# Substitutions in a minibinder against a Bacillaceae phosphoribosyltransferase domain-containing protein

Target sequence, possibly a single domain of the protein: MRNYSLYRYNSFLKEILATFKYRGDTIIASYFSQKLFDTYQAFFSNAYVICIPLSKERLHERGFNQAELLVEGWPNKEYVHLLMKNERSKQSKKSRRLRLQSFQDNPFFIEKQNIDLSLNNIVLVDDIYTTGTTIRQAAIVLKQAGANQIFSITIAR

Starting minibinder, 77 residues: QDAQTRAEIKLFVDLANAFLEEFPDDLAEYIRIMGRLYKGFAKDHKDVPIAQKSFKEFEKQEKELEKKVEKQEKARQ

In silico complex, binder last:
């Protein structure tokens, strides 16, 4: 599973991404959205675009999901909100039951039924790729739902 | 690598221009945002002569903008 990023993660990118996360800045979002879209068109056209979600708690605290700002105006977004993320308290309870299965400690899930992910590849969108844990956890859920190849694009890595 | 550094210089310049266009009447906010971004940029490129020169130029422009902001605040009073 491959990640593509626009820039290396350094002090400069750290400050940009902190500004983006804290302010929800449309200037920063528009700039990176265009550059990520150029990558999407060059290498991943027709792929379903799916954003890495925030939990409901985190979304309420922050007021927005920066991944959604990055893909504003993009095509192939019929599944853009397909992934959901458990809240920490519900995740802890669910994790005890899921410890007996391959998805132990995975906060992501899909509620929608009668979906067909096999028709196109998937591009996951997030602002940064660090260890890849978030992307791998999301990919497990999507693979179980019948996904083909899954790629990711981020601003920095 | 030179290509990555050139890409980051272009990113800084592009954002500076975009923020300046968005905040033409709020120079204090422009200075605050761009000052923080440039500090990160200069830290990563402290050994590159063009980055050091750009840092000095940015500091000079920042001081001039701060003087304009101070004049605007006094004129309001």
């Amino acid at each position: 599973m491959r990640n593509y990023s626009l820039y290396r993660y350094n002090s400069f990118l750290k400050e940009i991404l902190a500004t983006f996360k804290y302010r929800g800045d449309t200037i920063i979002a528009s700039y990176f959205s265009q550059k990520l879209f150029d990558t999407y068109q060059a290498f991943f056209s027709n792929a379903y675009v799916i954003c890495i979600p925030l939990s409901k708690e985190r979304l309420h605290e922050r007021g927005f999901n920066q991944a959604e700002l990055l893909v504003e105006g993009w095509p192939n977004k019929e599944y853009v909100h397909l992934l959901m993320k458990n809240e920490r308290s519900k995740q802890s309870k669910k994790s005890r039951r899921l410890r007996l299965q391959s998805f132990q400690d995975n906060p992501f899930f899909i509620e929608k039924q009668n979906i067909d992910l096999s028709l196109n590849n998937i591009v996951l969108v997030d602002d940064i790729y660090t260890t890849g844990t978030t992307i791998r956890q999301a990919a497990i859920v999507l693979k179980q739902a019948g996904a083909n190849q899954i790629f990711s694009i981020t601003i920095a890595r | 690598q030179d290509a990555q550094t050139r890409a980051e210089i272009k990113l800084f310049v592009d954002l500076a221009n975009a923020f300046l266009e968005e905040f033409p009447d709020d120079l204090a906010e422009y200075i605050r945002i761009m000052g923080r971004l440039y500090k990160g940029f200069a830290k990563d490129h402290k050994d590159v002569p063009i980055a050091q020169k750009s840092f000095k130029e940015f500091e000079k422009q920042e001081k001039e903008l701060e003087k304009k902001v101070e004049k605007q605040e006094k004129a309001r009073q």

The site is a largely helical surface where target Tyr7, Phe12, Ile16, Ile27, Ile28, Tyr31 and Phe32 form a hydrophobic patch, bordered by polar Arg8, Asn10, Ser11, Glu15, Arg23 and Asp25. Two binder helices lie across it.

Every binding verdict, like every structure, comes from a computed prediction, not a measurement. Each round makes one substitution in the parent sequence, the best binder so far, and only improvements carry forward.

## Round 1: glycine 40 to leucine

This helix 2 substitution is expected to hurt binding. Glycine only grazes the target, whereas leucine presses on target Ser11 and Glu15, and binder Asp44 loses its hydrogen bond to target Asn10. The added bulk may keep the helix from sitting close.

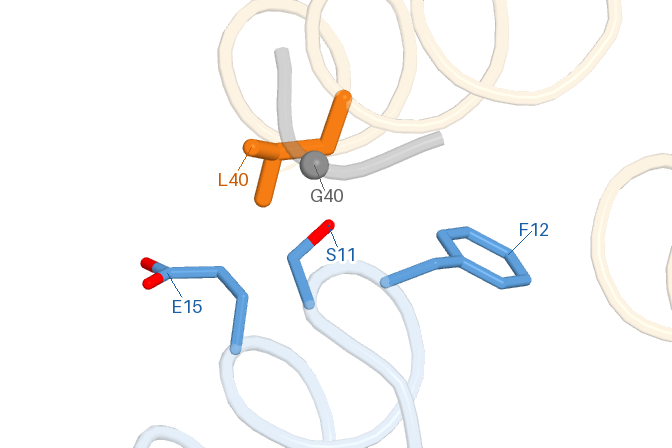
Glycine 40 (gray) to leucine (orange), with target Ser11, Phe12 and Glu15 in blue. Dashes in these pictures mark polar contacts in a single prediction; the text goes by what most predictions agree on, which may be fewer bonds.

## Round 2: leucine 11 to aspartate

Predicted binding is sharply reduced. From helix 1, leucine nestles among target Tyr7, Phe12, Ile16, Tyr31 and Phe32. With aspartate the binder cannot be placed reliably, probably because burying a charge there is costly.

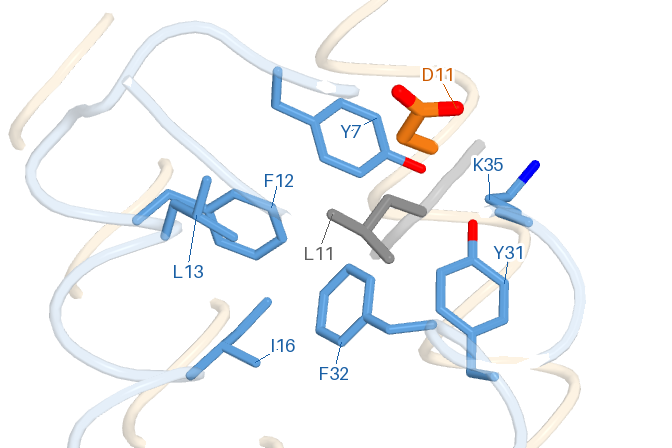
Leucine 11 to aspartate, with target Tyr7, Phe12, Ile16 and Tyr31.

## Round 3: phenylalanine 12 to arginine

This variant is expected to be a far weaker binder. The original helix 1 ring rests against target Phe12, while arginine yields no dependable bound arrangement. Charge again seems ill suited to the hydrophobic patch.

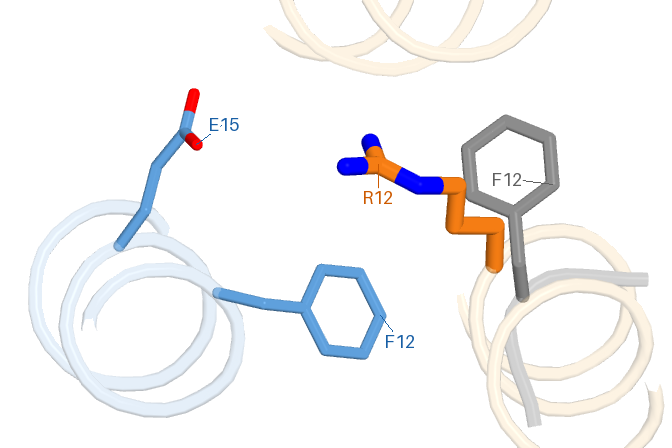
Binder phenylalanine 12 to arginine, with target Phe12 and Glu15.

## Round 4: leucine 11 to methionine

Predicted binding is essentially unchanged. Methionine reaches the same target residues as leucine, suggesting that its flexible nonpolar chain fills the pocket comparably.

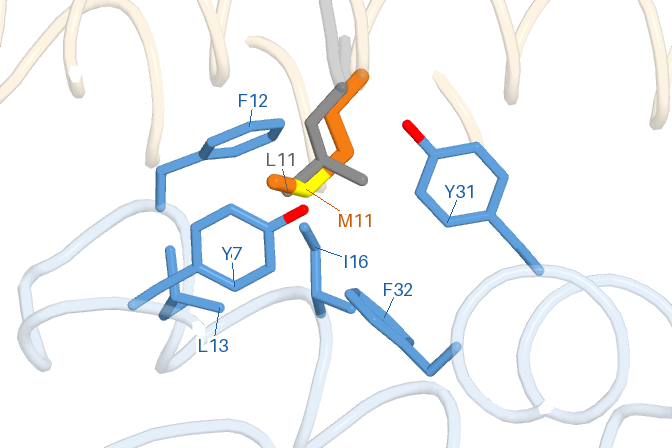
Leucine 11 to methionine, with target Tyr7, Phe12, Ile16 and Tyr31.

## Round 5: phenylalanine 12 to leucine

Leucine is expected to neither help nor hurt. It keeps the contact with target Phe12, so a nonpolar side chain apparently suffices without being aromatic.

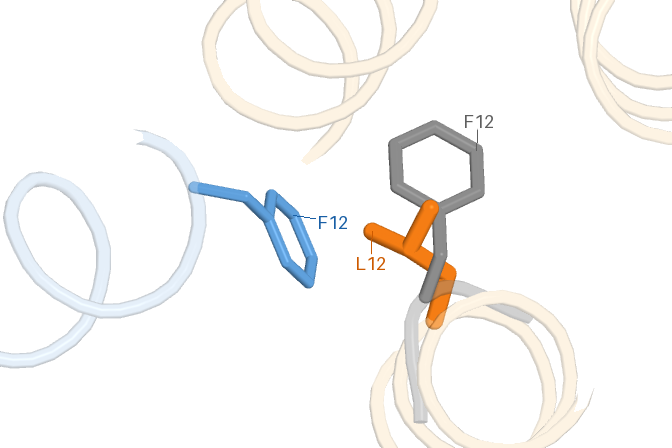
Binder phenylalanine 12 to leucine, with target Phe12.

## Round 6: glutamate 29 to glutamine

Predicted binding holds steady. A salt bridge from helix 2 to target Arg23 gives way to a glancing contact, implying that this charge pair contributes little.

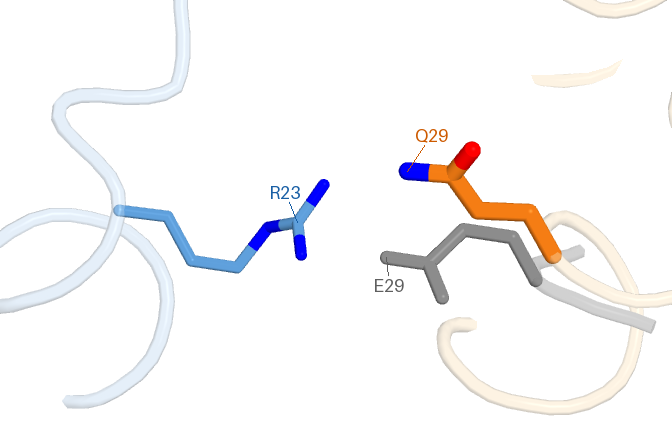
Glutamate 29 to glutamine, with target Arg23.

## Round 7: leucine 37 to phenylalanine

This substitution is predicted to boost binding, and it enters the parent sequence. Leucine, on helix 2, touches target Glu15 and Ile16. Phenylalanine keeps both and also reaches target Phe12 and Thr19, so the larger ring probably fills space that leucine leaves open.

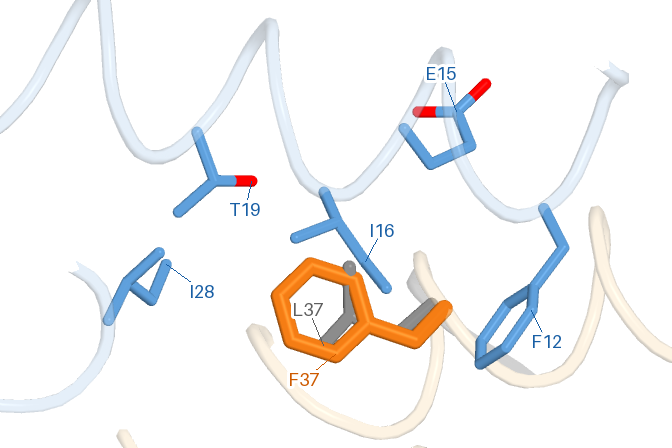
Leucine 37 to phenylalanine, with target Phe12, Glu15, Ile16 and Thr19.

## Round 8: phenylalanine 19 to methionine

The variant is expected to bind about as well as the parent sequence. The helix 1 ring covers target Asp25, Ile27 and Ile28, whereas methionine meets only Ile27. The wider coverage appears dispensable.

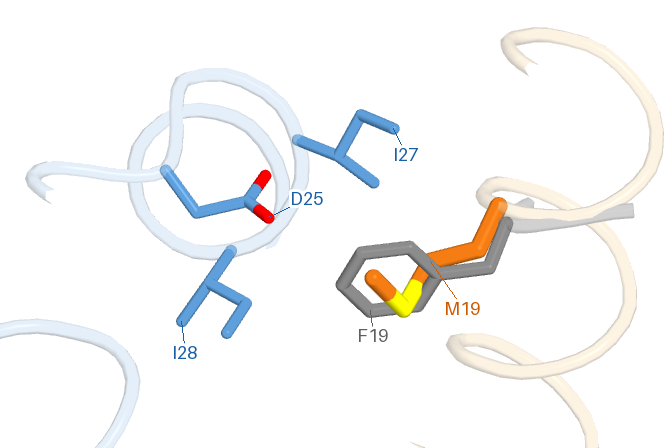
Phenylalanine 19 to methionine, with target Asp25, Ile27 and Ile28.

## Round 9: phenylalanine 19 to leucine

Again, predicted binding hardly moves. Leucine also retains only target Ile27, supporting the idea that a medium-sized hydrophobic residue is enough here.

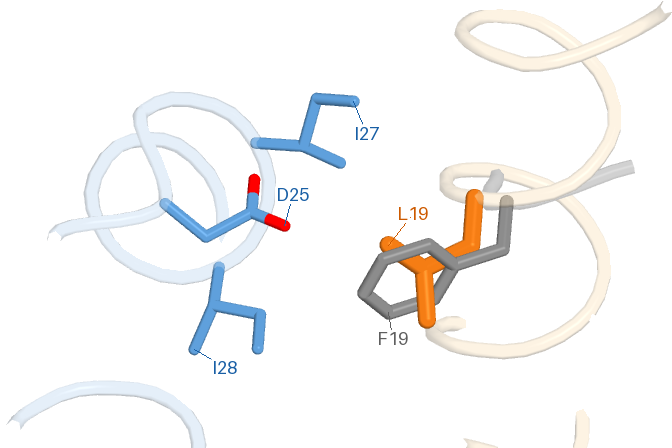
Phenylalanine 19 to leucine, with target Asp25, Ile27 and Ile28.

## Round 10: phenylalanine 23 to leucine

No real change in binding is predicted. Phenylalanine leans on target Ile27 from a binder loop, and leucine makes no lasting contact, so this interaction looks peripheral.

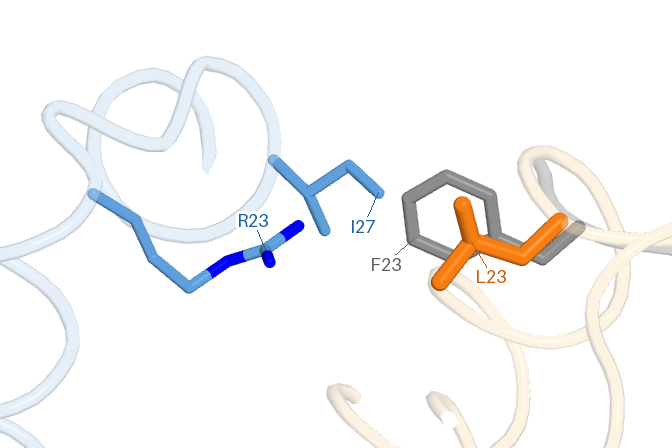
Phenylalanine 23 to leucine, with target Arg23 and Ile27.

## Round 11: glycine 40 to leucine

Repeated with binder Phe37 present, this substitution is still predicted to diminish binding. Leucine again replaces glycine's light touch with packing against target Ser11 and Glu15, and binder Asp44 loses its bond to target Asn10. A new hydrogen bond from binder Tyr30 to target Asp25 evidently does not compensate.

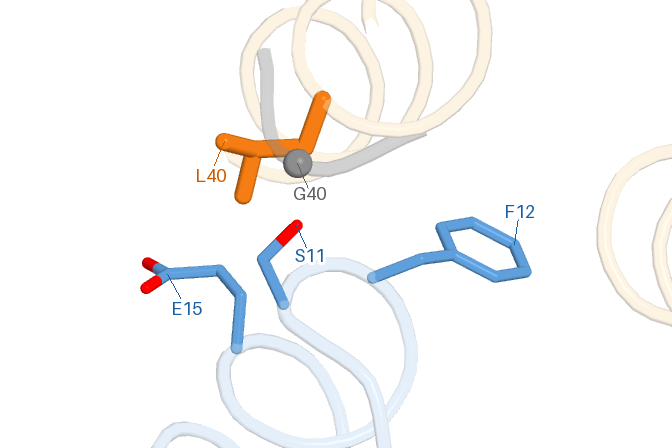
Glycine 40 to leucine, with target Ser11, Phe12 and Glu15.

## Round 12: aspartate 44 to asparagine

Predicted binding stays level. Aspartate, on helix 2, hydrogen-bonds to target Asn10, Ser11 and the backbone of Ser11 and Phe12. Of these bonds, asparagine keeps only the one to the Ser11 side chain, though the backbone of binder Gly40 gains a bond to that serine. Binder Glu8 also loses its salt bridge to target Arg8. Losing the Asn10 bond alone therefore seems not to explain the Leu40 results.

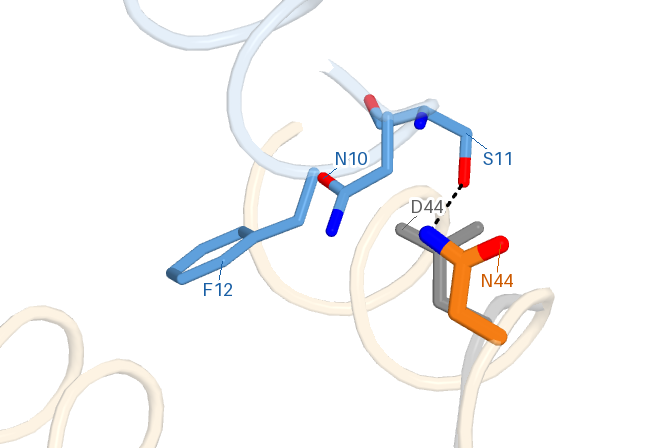
Aspartate 44 to asparagine, with target Asn10, Ser11 and Phe12.

## Round 13: leucine 11 to valine

Valine is expected to leave binding much as it is. It keeps target Tyr7, Phe12 and Tyr31 but gives up Leu13, Ile16 and Phe32. The pocket seems to tolerate partial filling by this nonpolar residue.

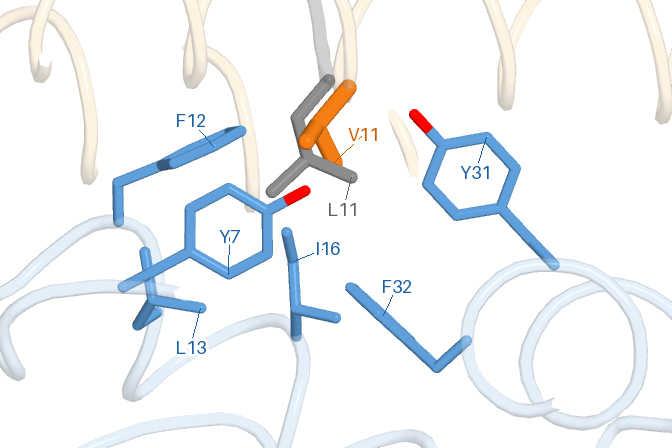
Leucine 11 to valine, with target Tyr7, Phe12, Ile16 and Tyr31.

## Round 14: glutamate 8 to leucine

The result is expected to be a weaker binder. Glutamate, on helix 1, forms a salt bridge with target Arg8 and a hydrogen bond with target Asn10. Leucine loses both and lies against target Tyr7 and Phe12. Since round 12 shed the salt bridge without penalty, the hydrogen bond is probably the costlier loss.

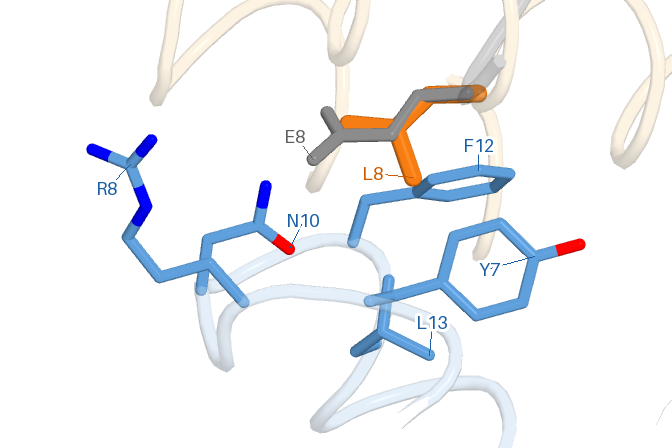
Glutamate 8 to leucine, with target Tyr7, Arg8, Asn10 and Phe12.

## Round 15: arginine 32 to histidine

Predicted binding is about the same. Neither residue holds a persistent target contact from this helix 2 position, which likely explains the indifference.

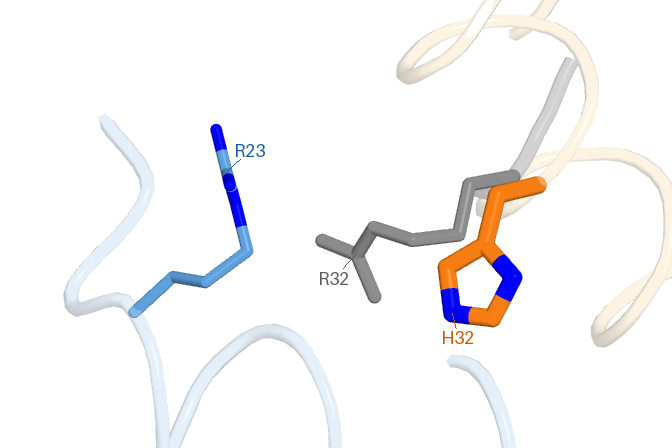
Arginine 32 to histidine, with target Arg23.

## Round 16: histidine 45 to tyrosine

Tyrosine is expected to help and joins the parent sequence. Histidine, on helix 2, only brushes target Arg8, while tyrosine hydrogen-bonds to it and binder Gln4 loses its own bond to that arginine. Tyrosine's longer reach may account for the gain.

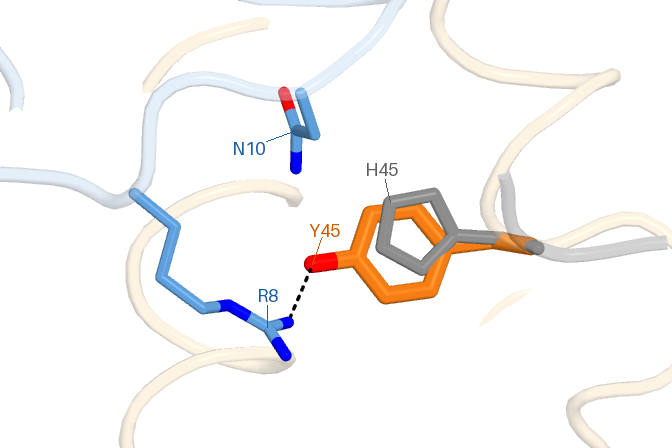
Histidine 45 to tyrosine, with target Arg8 and Asn10.

## Round 17: alanine 18 to tryptophan

Predicted binding is reduced. Alanine, on helix 1, scarcely reaches target Ile27, whereas tryptophan spreads over target Ile27, Ser30 and Tyr31. However, binder Phe37 loses contact with target Phe12, suggesting that the bulky ring disturbs the central packing.

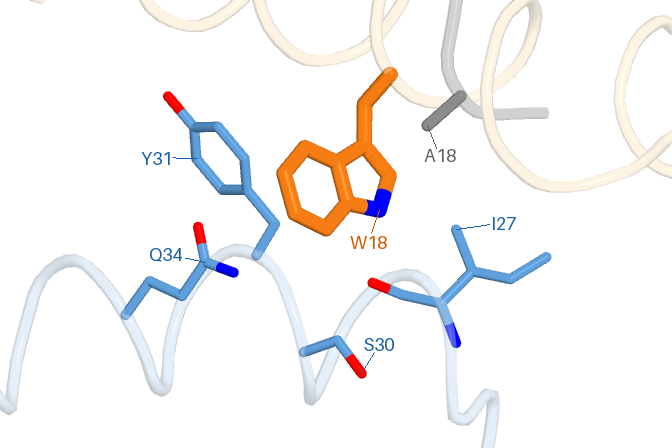
Alanine 18 to tryptophan, with target Ile27, Ser30, Tyr31 and Gln34.

## Round 18: leucine 11 to isoleucine

Isoleucine is predicted to diminish binding. It drops leucine's contacts with target Leu13 and Ile16, and binder Tyr45 loses its bond to target Arg8. Yet valine, similarly branched, sheds those pocket contacts harmlessly in an earlier parent sequence, so the contacts do not fully explain this result.

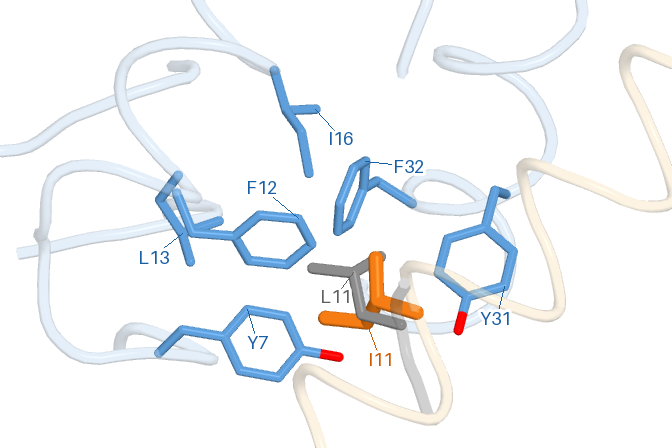
Leucine 11 to isoleucine, with target Phe12, Leu13, Ile16 and Tyr31.

## Round 19: glutamate 8 to aspartate

Predicted binding is improved, and aspartate is kept. It preserves the hydrogen bond to target Asn10 and packing against target Phe12 but no longer touches target Leu13, and binder Tyr45 loses its bond to target Arg8. A shorter chain may be cheaper to immobilize, though no new contact explains the gain.

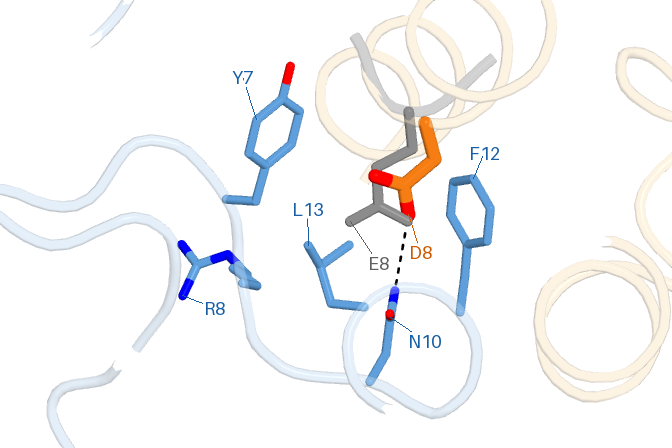
Glutamate 8 to aspartate, with target Arg8, Asn10, Phe12 and Leu13.

## Asp8, Phe37 and Tyr45 together

The best design is expected to be a far stronger binder than the start, and its interface is modelled with confidence.

Final sequence: QDAQTRADIKLFVDLANAFLEEFPDDLAEYIRIMGRFYKGFAKDYKDVPIAQKSFKEFEKQEKELEKKVEKQEKARQ

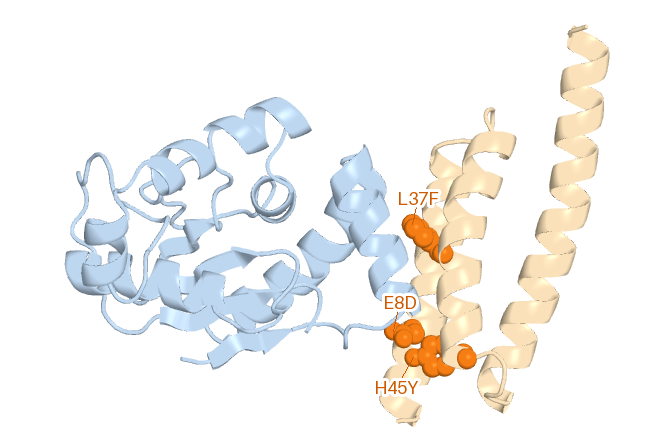
The final complex, with the target pale blue, the binder pale orange and the substituted side chains as orange spheres.

## What this target wants from a binder

The predictions favor a nonpolar core over target Phe12, Ile16 and Tyr31. At binder position 11, methionine and valine match leucine, while isoleucine falls short. Position 12 takes phenylalanine or leucine, and position 37 prefers phenylalanine to leucine.

At the polar border, they favor a hydrogen-bond partner for target Asn10 at binder position 8, with aspartate the best tried. Tyrosine is preferred to histidine at 45, although its bond to target Arg8 does not survive in the final design. Binder positions 19, 23, 29, 32 and 44 tolerate the substitutions tested.

The largest predicted penalties come from charge in the core, as with aspartate at 11 or arginine at 12. Bulk at binder Ala18 and Gly40 is also best avoided, since the larger residues tried there add packing yet reduce predicted binding.